The starting design is a nanobody (VHH) directed at the energy transducer TonB from Marinomonas, or possibly one domain of it.

Target sequence: MAHNKRYPRASRRRNEEGVVSLSFVAHADGSVSDVSITKSSGYKRLDNAVLDMIKRSVPLPVFTKGMVESELRINLPVSFKLSDYR

Starting design: QVQLVESGGGLVQAGGSLRLSCAASGFLFSLNQMHWYRQAPGKEREWVAAISGDDGSTHYADSVKGRFTISRDNAKNTVYLQMNSLKPEDTAVYYCNVLSFGGGDGIDTYWGQGTQVTVSA

Co-folded model of the target and the binder:
Amino acid sequence: MAHNKRYPRASRRRNEEGVVSLSFVAHADGSVSDVSITKSSGYKRLDNAVLDMIKRSVPLPVFTKGMVESELRINLPVSFKLSDYR
Amino acid sequence: QVQLVESGGGLVQAGGSLRLSCAASGFLFSLNQMHWYRQAPGKEREWVAAISGDDGSTHYADSVKGRFTISRDNAKNTVYLQMNSLKPEDTAVYYCNVLSFGGGDGIDTYWGQGTQVTVSA
């Protein structure tokens, strides 16, 4: 049920934790553009995991269900904590 | 798990005011962007307002600018929608919404069950 966020194995072995802040533009068809990390976790491996994750999440479900807006900027934090993945 | 519970809806005369609340749990509330949507009978759900988690900036649909104010109280994990100068056209079920990682594959969207706002002429 809660296994879709890929916590990199190398990061788990090295006890790397943090929050990655992601920004992107979501479009009405569920596509995304202008993807960037606005605040790094401090670990490139965790940051890259979030960039890979957004690619896997397209098309976004929230923008395929009756949305009137053509696009909307989304700010999304992604947390990596070892206690969540034991 | 992510939970969103809206409240504060009701019946109000045109020109009146209501304040909606959305109590949230199961995610990093203070960092997440929160949204209000609404759906009138027979219409598609439409976006109303957003409040950023990182800088607190607010954004509104043109139809509600100047009348509605979104705000948040991070200590209470609650987002609010203050609705002033209400019009019959504002009649709808109002939904709180967040994008988060809650247990699905990738980014998931979460909705509350909604709260009915009815504005009489």
């Amino acid at each position: 049920m809660a296994h879709n966020k890929r916590y990199p194995r190398a990061s788990r072995r090295r006890n790397e934790e943090g929050v990655v802040s992601l920004s992107f533009v979501a479009h009405a068809d569920g596509s995304v553009s202008d993807v960037s990390i606005t605040k790094s976790s401090g670990y490139k491996r965790l940051d890259n995991a979030v960039l890979d994750m957004i690619k896997r999440s397209v098309p976004l479900p929230v923008f395929t269900k009756g949305m009137v807006e053509s696009e909307l900027r989304i700010n999304l934090p992604v947390s990596f904590k070892l206690s969540d993945y034991r | 798990q992510v939970q969103l519970v809206e409240s504060g809806g009701g019946l109000v005369q045109a020109g009146g005011s209501l304040r909606l609340s959305c109590a949230a749990s199961g995610f990093l509330f203070s960092l997440n962007q929160m949204h209000w949507y609404r759906q009138a009978p027979g219409k598609e759900r439409e976006w109303v307002a957003a409040i950023s988690g990182d800088d607190g900036s607010t954004h509104y649909a043109d139809s509600v600018k100047g009348r509605f104010t979104i705000s948040r109280d991070n200590a209470k994990n609650t987002v609010y929608l203050q609705m002033n100068s209400l019009k019959p056209e504002d009649t709808a079920v109002y939904y709180c919404n967040v994008l988060s990682f809650g247990g699905g594959d990738g980014i998931d969207t979460y909705w509350g069950q909604g709260t009915q706002v009815t504005v009489s002429a």

Residues are numbered sequentially along each chain, not by an antibody scheme. In the binder's CDR1, Gln33 hydrogen-bonds to the target's strand backbone at Arg73 and Asn75, while Leu31 and Asn32 rest on target Pro77. In CDR3, Leu99 meets target Ile74, Phe101 meets Met53 and Val78, and Ile107 lies against Phe24, Ser57, Leu60 and Leu76. Framework residues extend the contact. All structures and effects on binding here are computed rather than measured.

## Trial 1: L31Y and G106L

Problem: How would you describe the impact of L31Y with G106L on binding?

Solution: Negligible, the prediction suggests. Binder Tyr31 rests on target Pro77 as leucine did. Binder Leu106 reaches target Arg56, whereas glycine only grazed Met53 and Ser57. Contacts elsewhere are both gained and lost, and the starting design remains the running best.

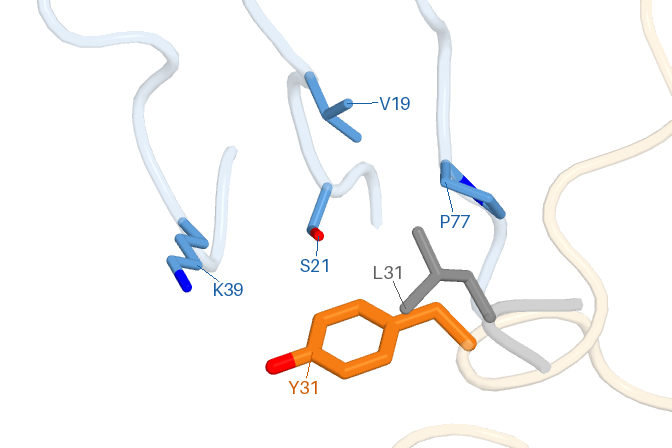
L31Y, with the old side chain gray, the new one orange, and target Val19, Ser21, Lys39 and Pro77 blue. Dashes in these pictures mark polar contacts in a single prediction; the text goes by what most predictions agree on, which may be fewer bonds.

## Trial 2: S52D and G103D

Problem: What happens to binding when the binder carries S52D and G103D?

Solution: Predicted binding improves. In CDR2, Asp52 hydrogen-bonds to target Asn75, which serine hardly reached, while CDR3's Asp103 finds no lasting partner. The binder shifts, and its framework Arg45 and Trp47 gain backbone hydrogen bonds to target Val68 and Glu69. These bonds may explain the gain, though neither change is tested alone. Both are carried forward.

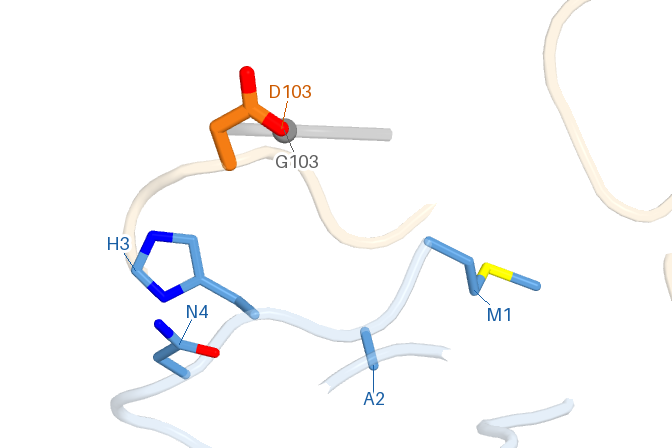
G103D beside target Met1, Ala2, His3 and Asn4.

## Trial 3: I107L

Problem: Can I107L be regarded as beneficial for engaging the target?

Solution: Yes, it is predicted to be beneficial. Binder Leu107 keeps target Leu76 but leaves Phe24, Ser57 and Leu60 for Asn4, where it packs and makes a backbone hydrogen bond. Binder Phe101 also gains target Lys5. Moving the side chain's branch one carbon outward may let CDR3 settle against the target's N-terminal loop. The change is kept.

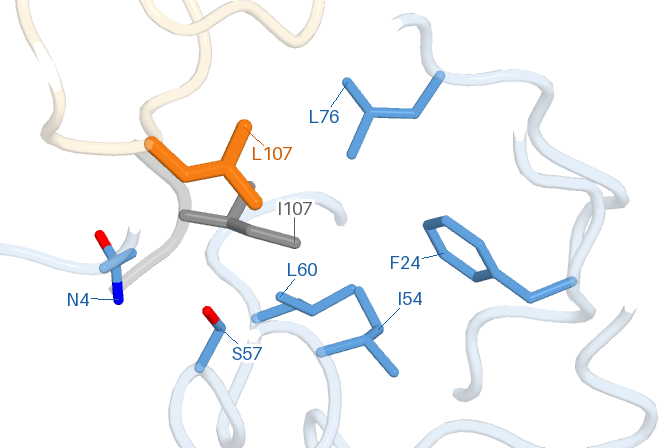
I107L among target Asn4, Phe24, Ser57, Leu60 and Leu76.

## Trial 4: T109N

Problem: Hypothetically, would T109N make this binder worse or better?

Solution: Worse, as modelled. Binder Thr109 sits against target Pro61, whereas Asn109 meets Phe63. The pose moves, parting binder Leu99 from target Pro61 and Leu76, and binder Phe101 from target Lys5. Threonine's methyl group may suit the proline ring better than a polar amide does, and Thr109 stays.

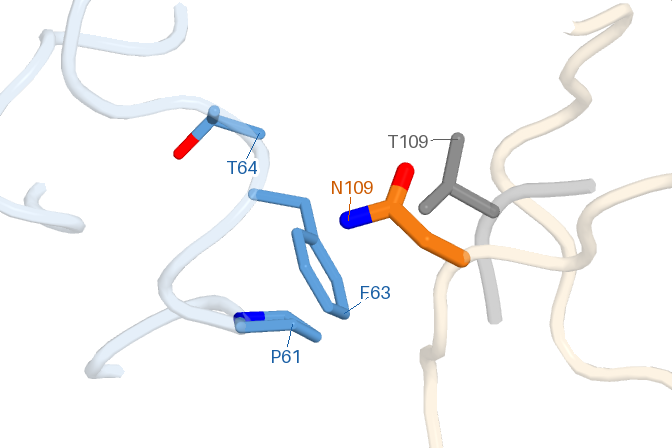
T109N near target Pro61, Phe63 and Thr64.

## Trial 5: L31W and L99F

Problem: Tighter or looser binding after L31W and L99F?

Solution: Much looser, by prediction. Binder Trp31 keeps target Pro77 but loses Val19, and binder Phe99 trades target Pro61, Val62 and Leu76 for Ile74. The binder shifts, and its Asp105 loses a hydrogen bond to target His3. Either larger ring could be too bulky for the earlier fit. Neither is kept.

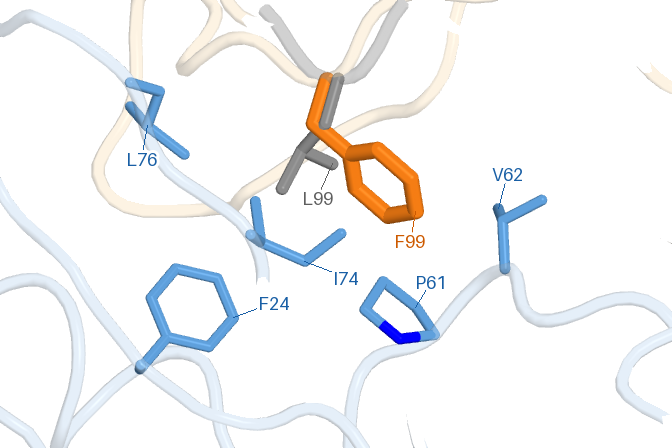
L99F with target Pro61, Val62, Ile74 and Leu76.

## Trial 6: N32H and F101L

Problem: What's the likely effect of N32H with F101L?

Solution: A gain in binding is expected. Binder His32 lies on target Pro77 as asparagine did, and binder Leu101 retains target Lys5, Met53 and Val78 while giving up Leu76. The contacts do not explain the gain or show which change supplies it. Both join the running best.

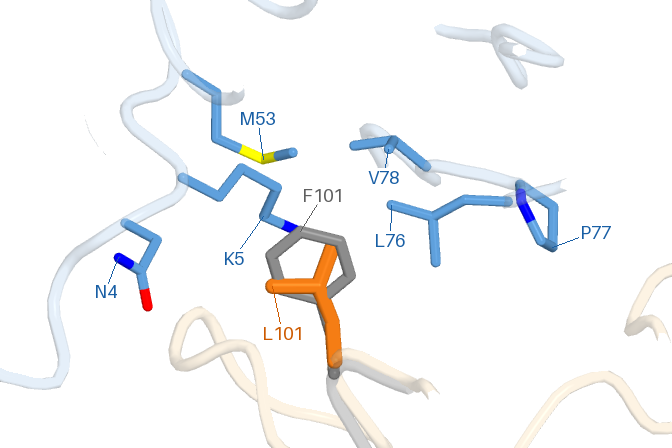
F101L among target Lys5, Met53, Leu76 and Val78.

## Trial 7: D52Y

Problem: How would you describe the impact of D52Y on binding?

Solution: Negative, according to the prediction. Binder Asp52 by now only brushes target Asn75, whereas Tyr52 packs against it and hydrogen-bonds to the backbone of target Arg73. However, binder Gln33 stops packing against Asn75, and binder Leu31 loses target Val19. The ring may win its contacts at CDR1's expense. Asp52 stays.

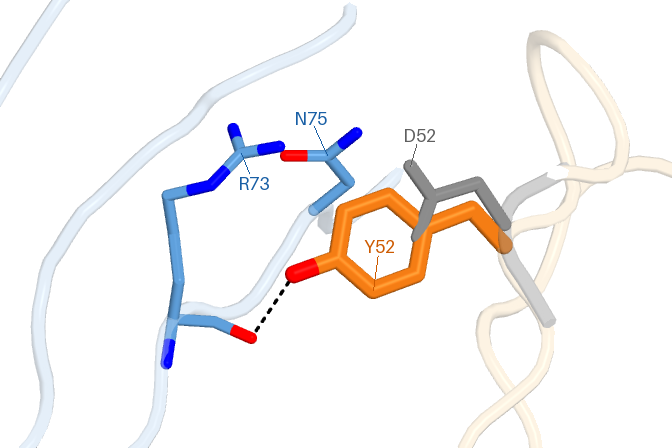
D52Y beside target Arg73 and Asn75.

## Trial 8: L31Y and S100A

Problem: What happens to binding when the binder carries L31Y and S100A?

Solution: Predicted binding deteriorates sharply. Binder Tyr31 keeps target Val19 and Pro77, Ala100 loses serine's faint touch on target Leu76, and binder Asp105 stops packing against target His3. These small differences do not explain the drop. L31Y was tolerated in trial 1, hinting that the serine hydroxyl supports CDR3, but the backgrounds differ. Both changes are dropped.

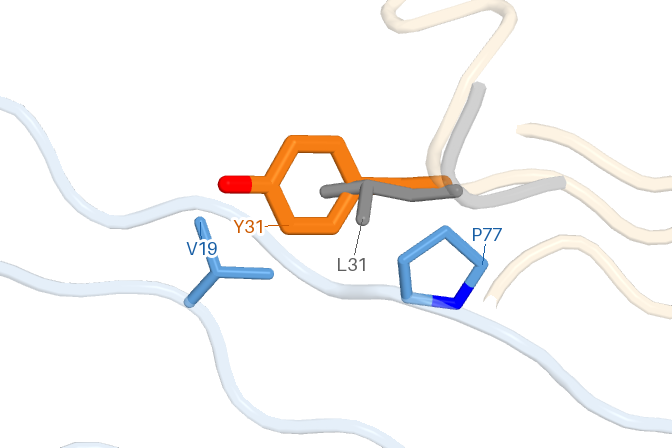
L31Y next to target Val19 and Pro77.

## Trial 9: L101F and L107S

Problem: Can L101F with L107S be regarded as beneficial?

Solution: No, the pair is computed to be highly detrimental. In a shifted pose, binder Phe101 keeps target Met53 but exchanges Lys5 and Val78 for Ser57 and Leu76. Binder Ser107 hydrogen-bonds to target Asn4 but lacks leucine's contact with Leu76. A small polar residue may replace that hydrophobic packing poorly, though the two effects cannot be separated. Both leucines stay.

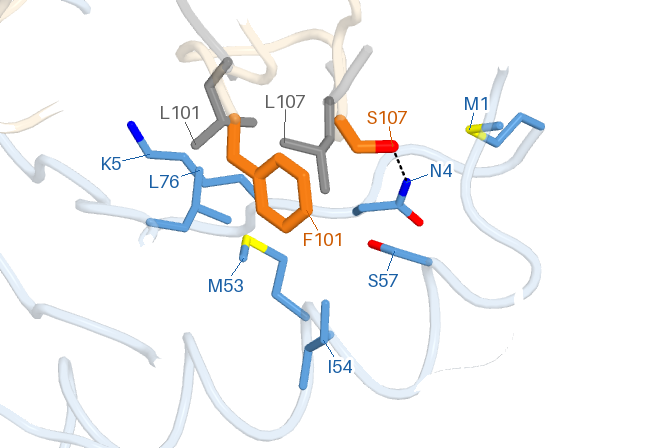
L101F and L107S with target Asn4, Lys5, Met53, Ser57 and Leu76.

## Trial 10: T109I

Problem: Would T109I make this binder worse at binding the target or better?

Solution: Worse, by prediction. Binder Ile109 keeps target Pro61 and adds Phe63, so the contacts offer no clear cause. Since both asparagine and isoleucine fall short here, threonine's small size or its hydroxyl may matter. The running best is unchanged.

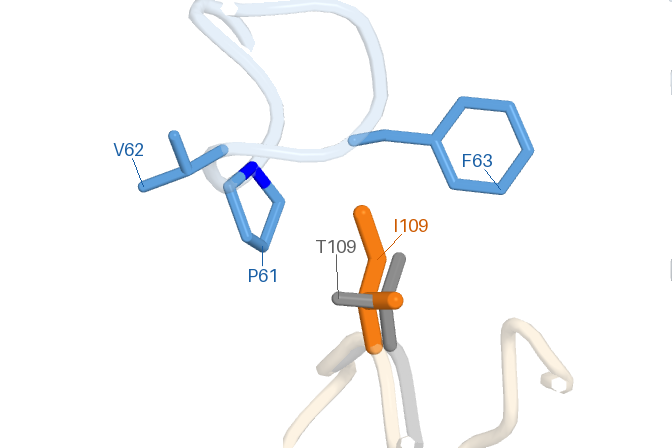
T109I beside target Pro61, Val62 and Phe63.

## Trial 11: D108W

Problem: Tighter or looser binding after D108W?

Solution: Neither, really, as modelled. Binder residue 108 only skims target Pro61, whether aspartate or tryptophan, which suggests that it lies at the edge of the interface. Binder Leu101 loses target Met53 at no evident cost. The change is not adopted.

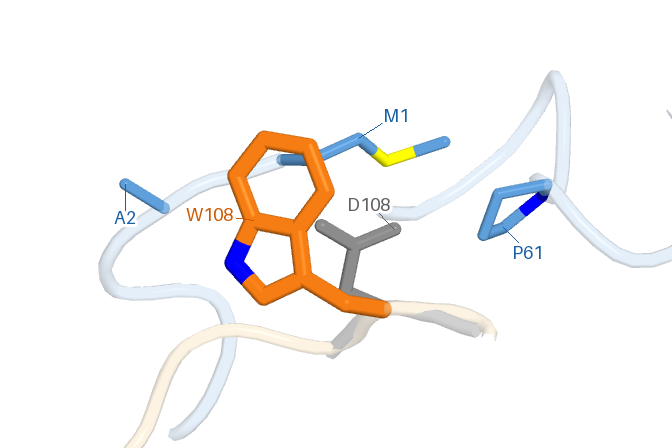
D108W with target Met1, Ala2 and Pro61.

## Trial 12: Q33L and L101Q

Problem: What's the likely effect of Q33L with L101Q?

Solution: A large loss in binding is predicted, and the binder cannot be placed reliably, so its new contacts are unknown. Leucine lacks the amide with which binder Gln33 can bond to the target backbone at Arg73 and Asn75. Glutamine at 101 is polar where leucine met the target's hydrophobic Met53 and Val78. Either could be costly, and neither is kept.

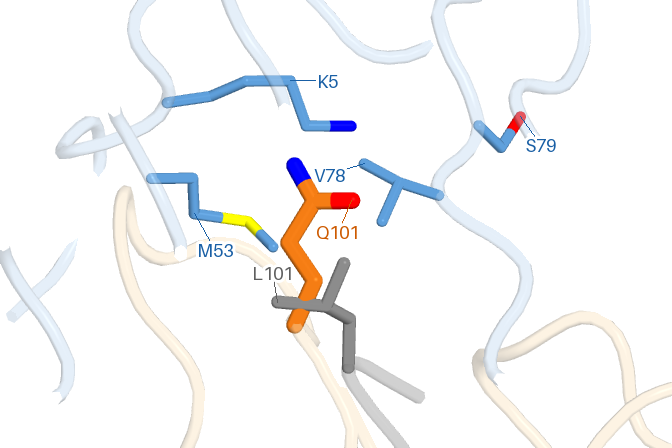
L101Q with target Lys5, Met53, Val78 and Ser79.

## Trial 13: Q33D and L101W

Problem: How would you describe the impact of Q33D with L101W?

Solution: Strongly negative, the prediction indicates. Binder Asp33, shorter than glutamine and without a side-chain donor, keeps the bond to target Asn75's backbone but loses Arg73 and Ile74. Bulky binder Trp101 swaps target Lys5 for Leu76. The pose shifts, and framework Arg45 loses its backbone bond with target Gly66. Lost bonds and crowding may both contribute, and the pair is discarded.

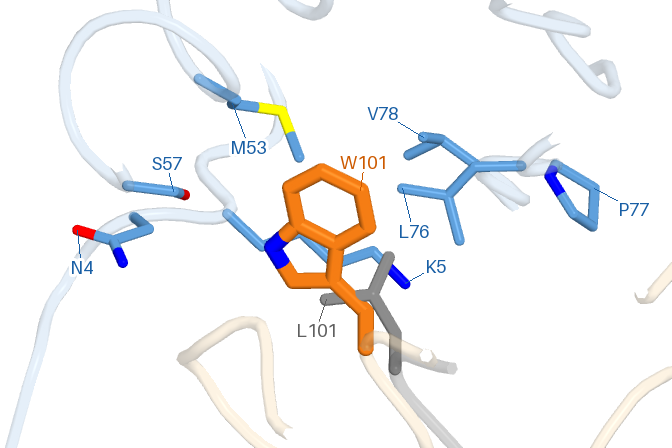
L101W among target Lys5, Met53, Leu76 and Val78.

## Trial 14: D105A

Problem: What happens to binding when the binder carries D105A?

Solution: Binding is expected to deteriorate. Binder Asp105 hydrogen-bonds to target His3, packs against His3 and Lys5, and pairs backbone to backbone with Asn4 and Lys5. Alanine merely grazes target Ala2 and His3. Because the backbone bonds vanish too, the aspartate side chain probably holds the two loops in register. It is retained.

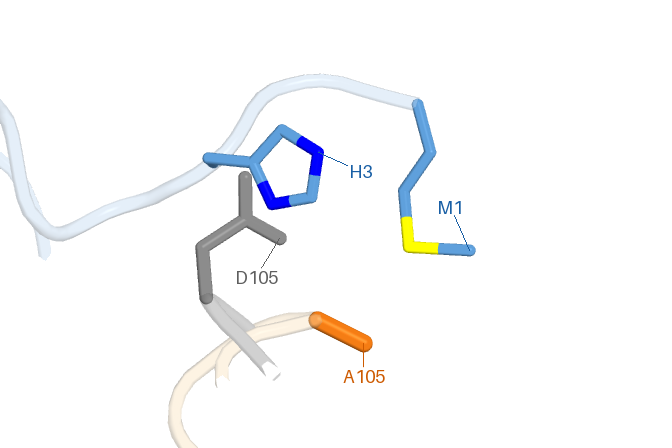
D105A near target Met1 and His3, with the old binder laid onto the new pose.

## Trial 15: L107G

Problem: Can L107G be regarded as beneficial for engaging the target?

Solution: No, it is predicted to be severely detrimental, and no dependable pose emerges. Glycine has no side chain to replace binder Leu107's packing against target Asn4 and Leu76, and its flexibility may also loosen CDR3. Leu107 stays.

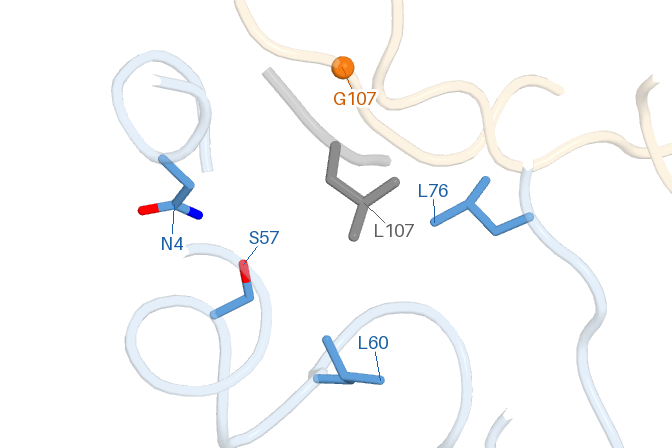
L107G with target Asn4, Ser57, Leu60 and Leu76.

## Trial 16: L31F and L101D

Problem: Hypothetically, would L31F and L101D make this binder worse or better?

Solution: Far worse, as computed. Binder Phe31 keeps target Val19 and Pro77. Binder Asp101 forms a salt bridge with target Lys5 but abandons Met53 and Val78, and binder Asp105 loses its backbone bonds to target Asn4 and Lys5. The charge pair seems poor compensation, although Phe31 may share the blame. Neither change is kept.

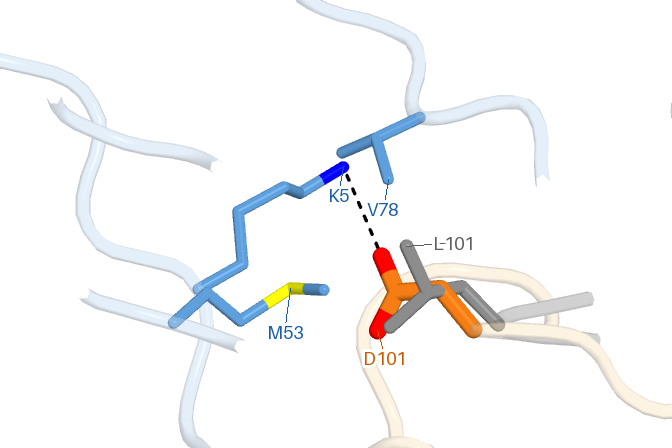
L101D beside target Lys5, Met53 and Val78.

## Trial 17: H32N and D105V

Problem: Tighter or looser binding after H32N and D105V?

Solution: Looser, by prediction. Binder Asn32 still rests on target Pro77, while binder Val105 packs against target His3 with none of aspartate's hydrogen bonds. This echoes D105A, though a contribution from H32N cannot be excluded. The running best stands.

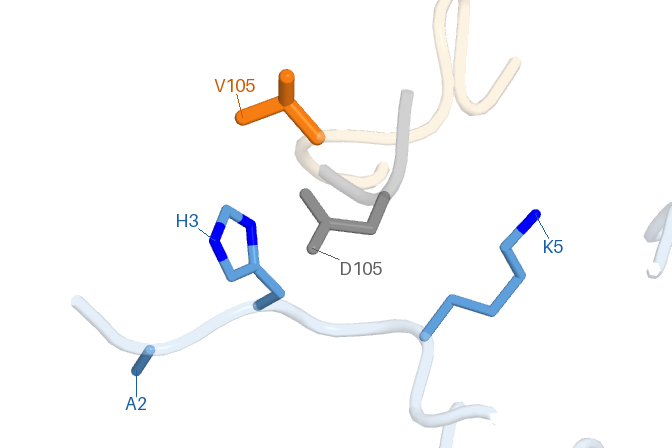
D105V near target Ala2, His3 and Lys5.

## What the target asks of a binder

The overall best is the design from trial 6, carrying N32H, S52D, F101L, G103D and I107L. It is predicted to bind far better than the start, with a confidently modelled interface.

Final design: QVQLVESGGGLVQAGGSLRLSCAASGFLFSLHQMHWYRQAPGKEREWVAAIDGDDGSTHYADSVKGRFTISRDNAKNTVYLQMNSLKPEDTAVYYCNVLSLGDGDGLDTYWGQGTQVTVSA

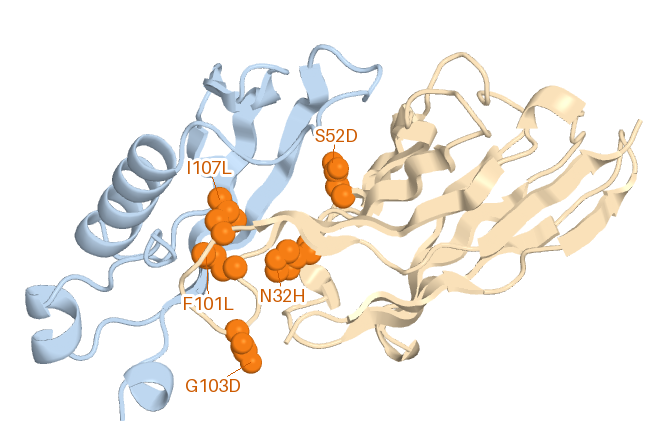
The whole final complex, with the target pale blue, the binder pale orange and side chains that differ from the start as orange spheres.

The predictions favor a binder that hydrogen-bonds to the target's backbone in three places: Gln33 to the strand at target Arg73 and Asn75, Asp105 to the loop at target Asn4 and Lys5, and framework Arg45 to target Gly66 and Val68. Around these they favor medium-sized hydrophobic side chains, with binder Leu99 and Leu107 on target Leu76, and binder Leu101 on target Met53 and Val78. Binder Leu31 and His32 cover target Pro77, and the compact Thr109 suits target Pro61.

They disfavor alanine at binder position 105, glycine at 107, tyrosine at 52, and asparagine or isoleucine at 109. Paired changes also argue, less directly, against replacing Gln33, enlarging Leu99, or putting an aromatic, polar or charged residue at 101. An added contact is not favored when it costs the existing hydrogen bonds and leucine packing.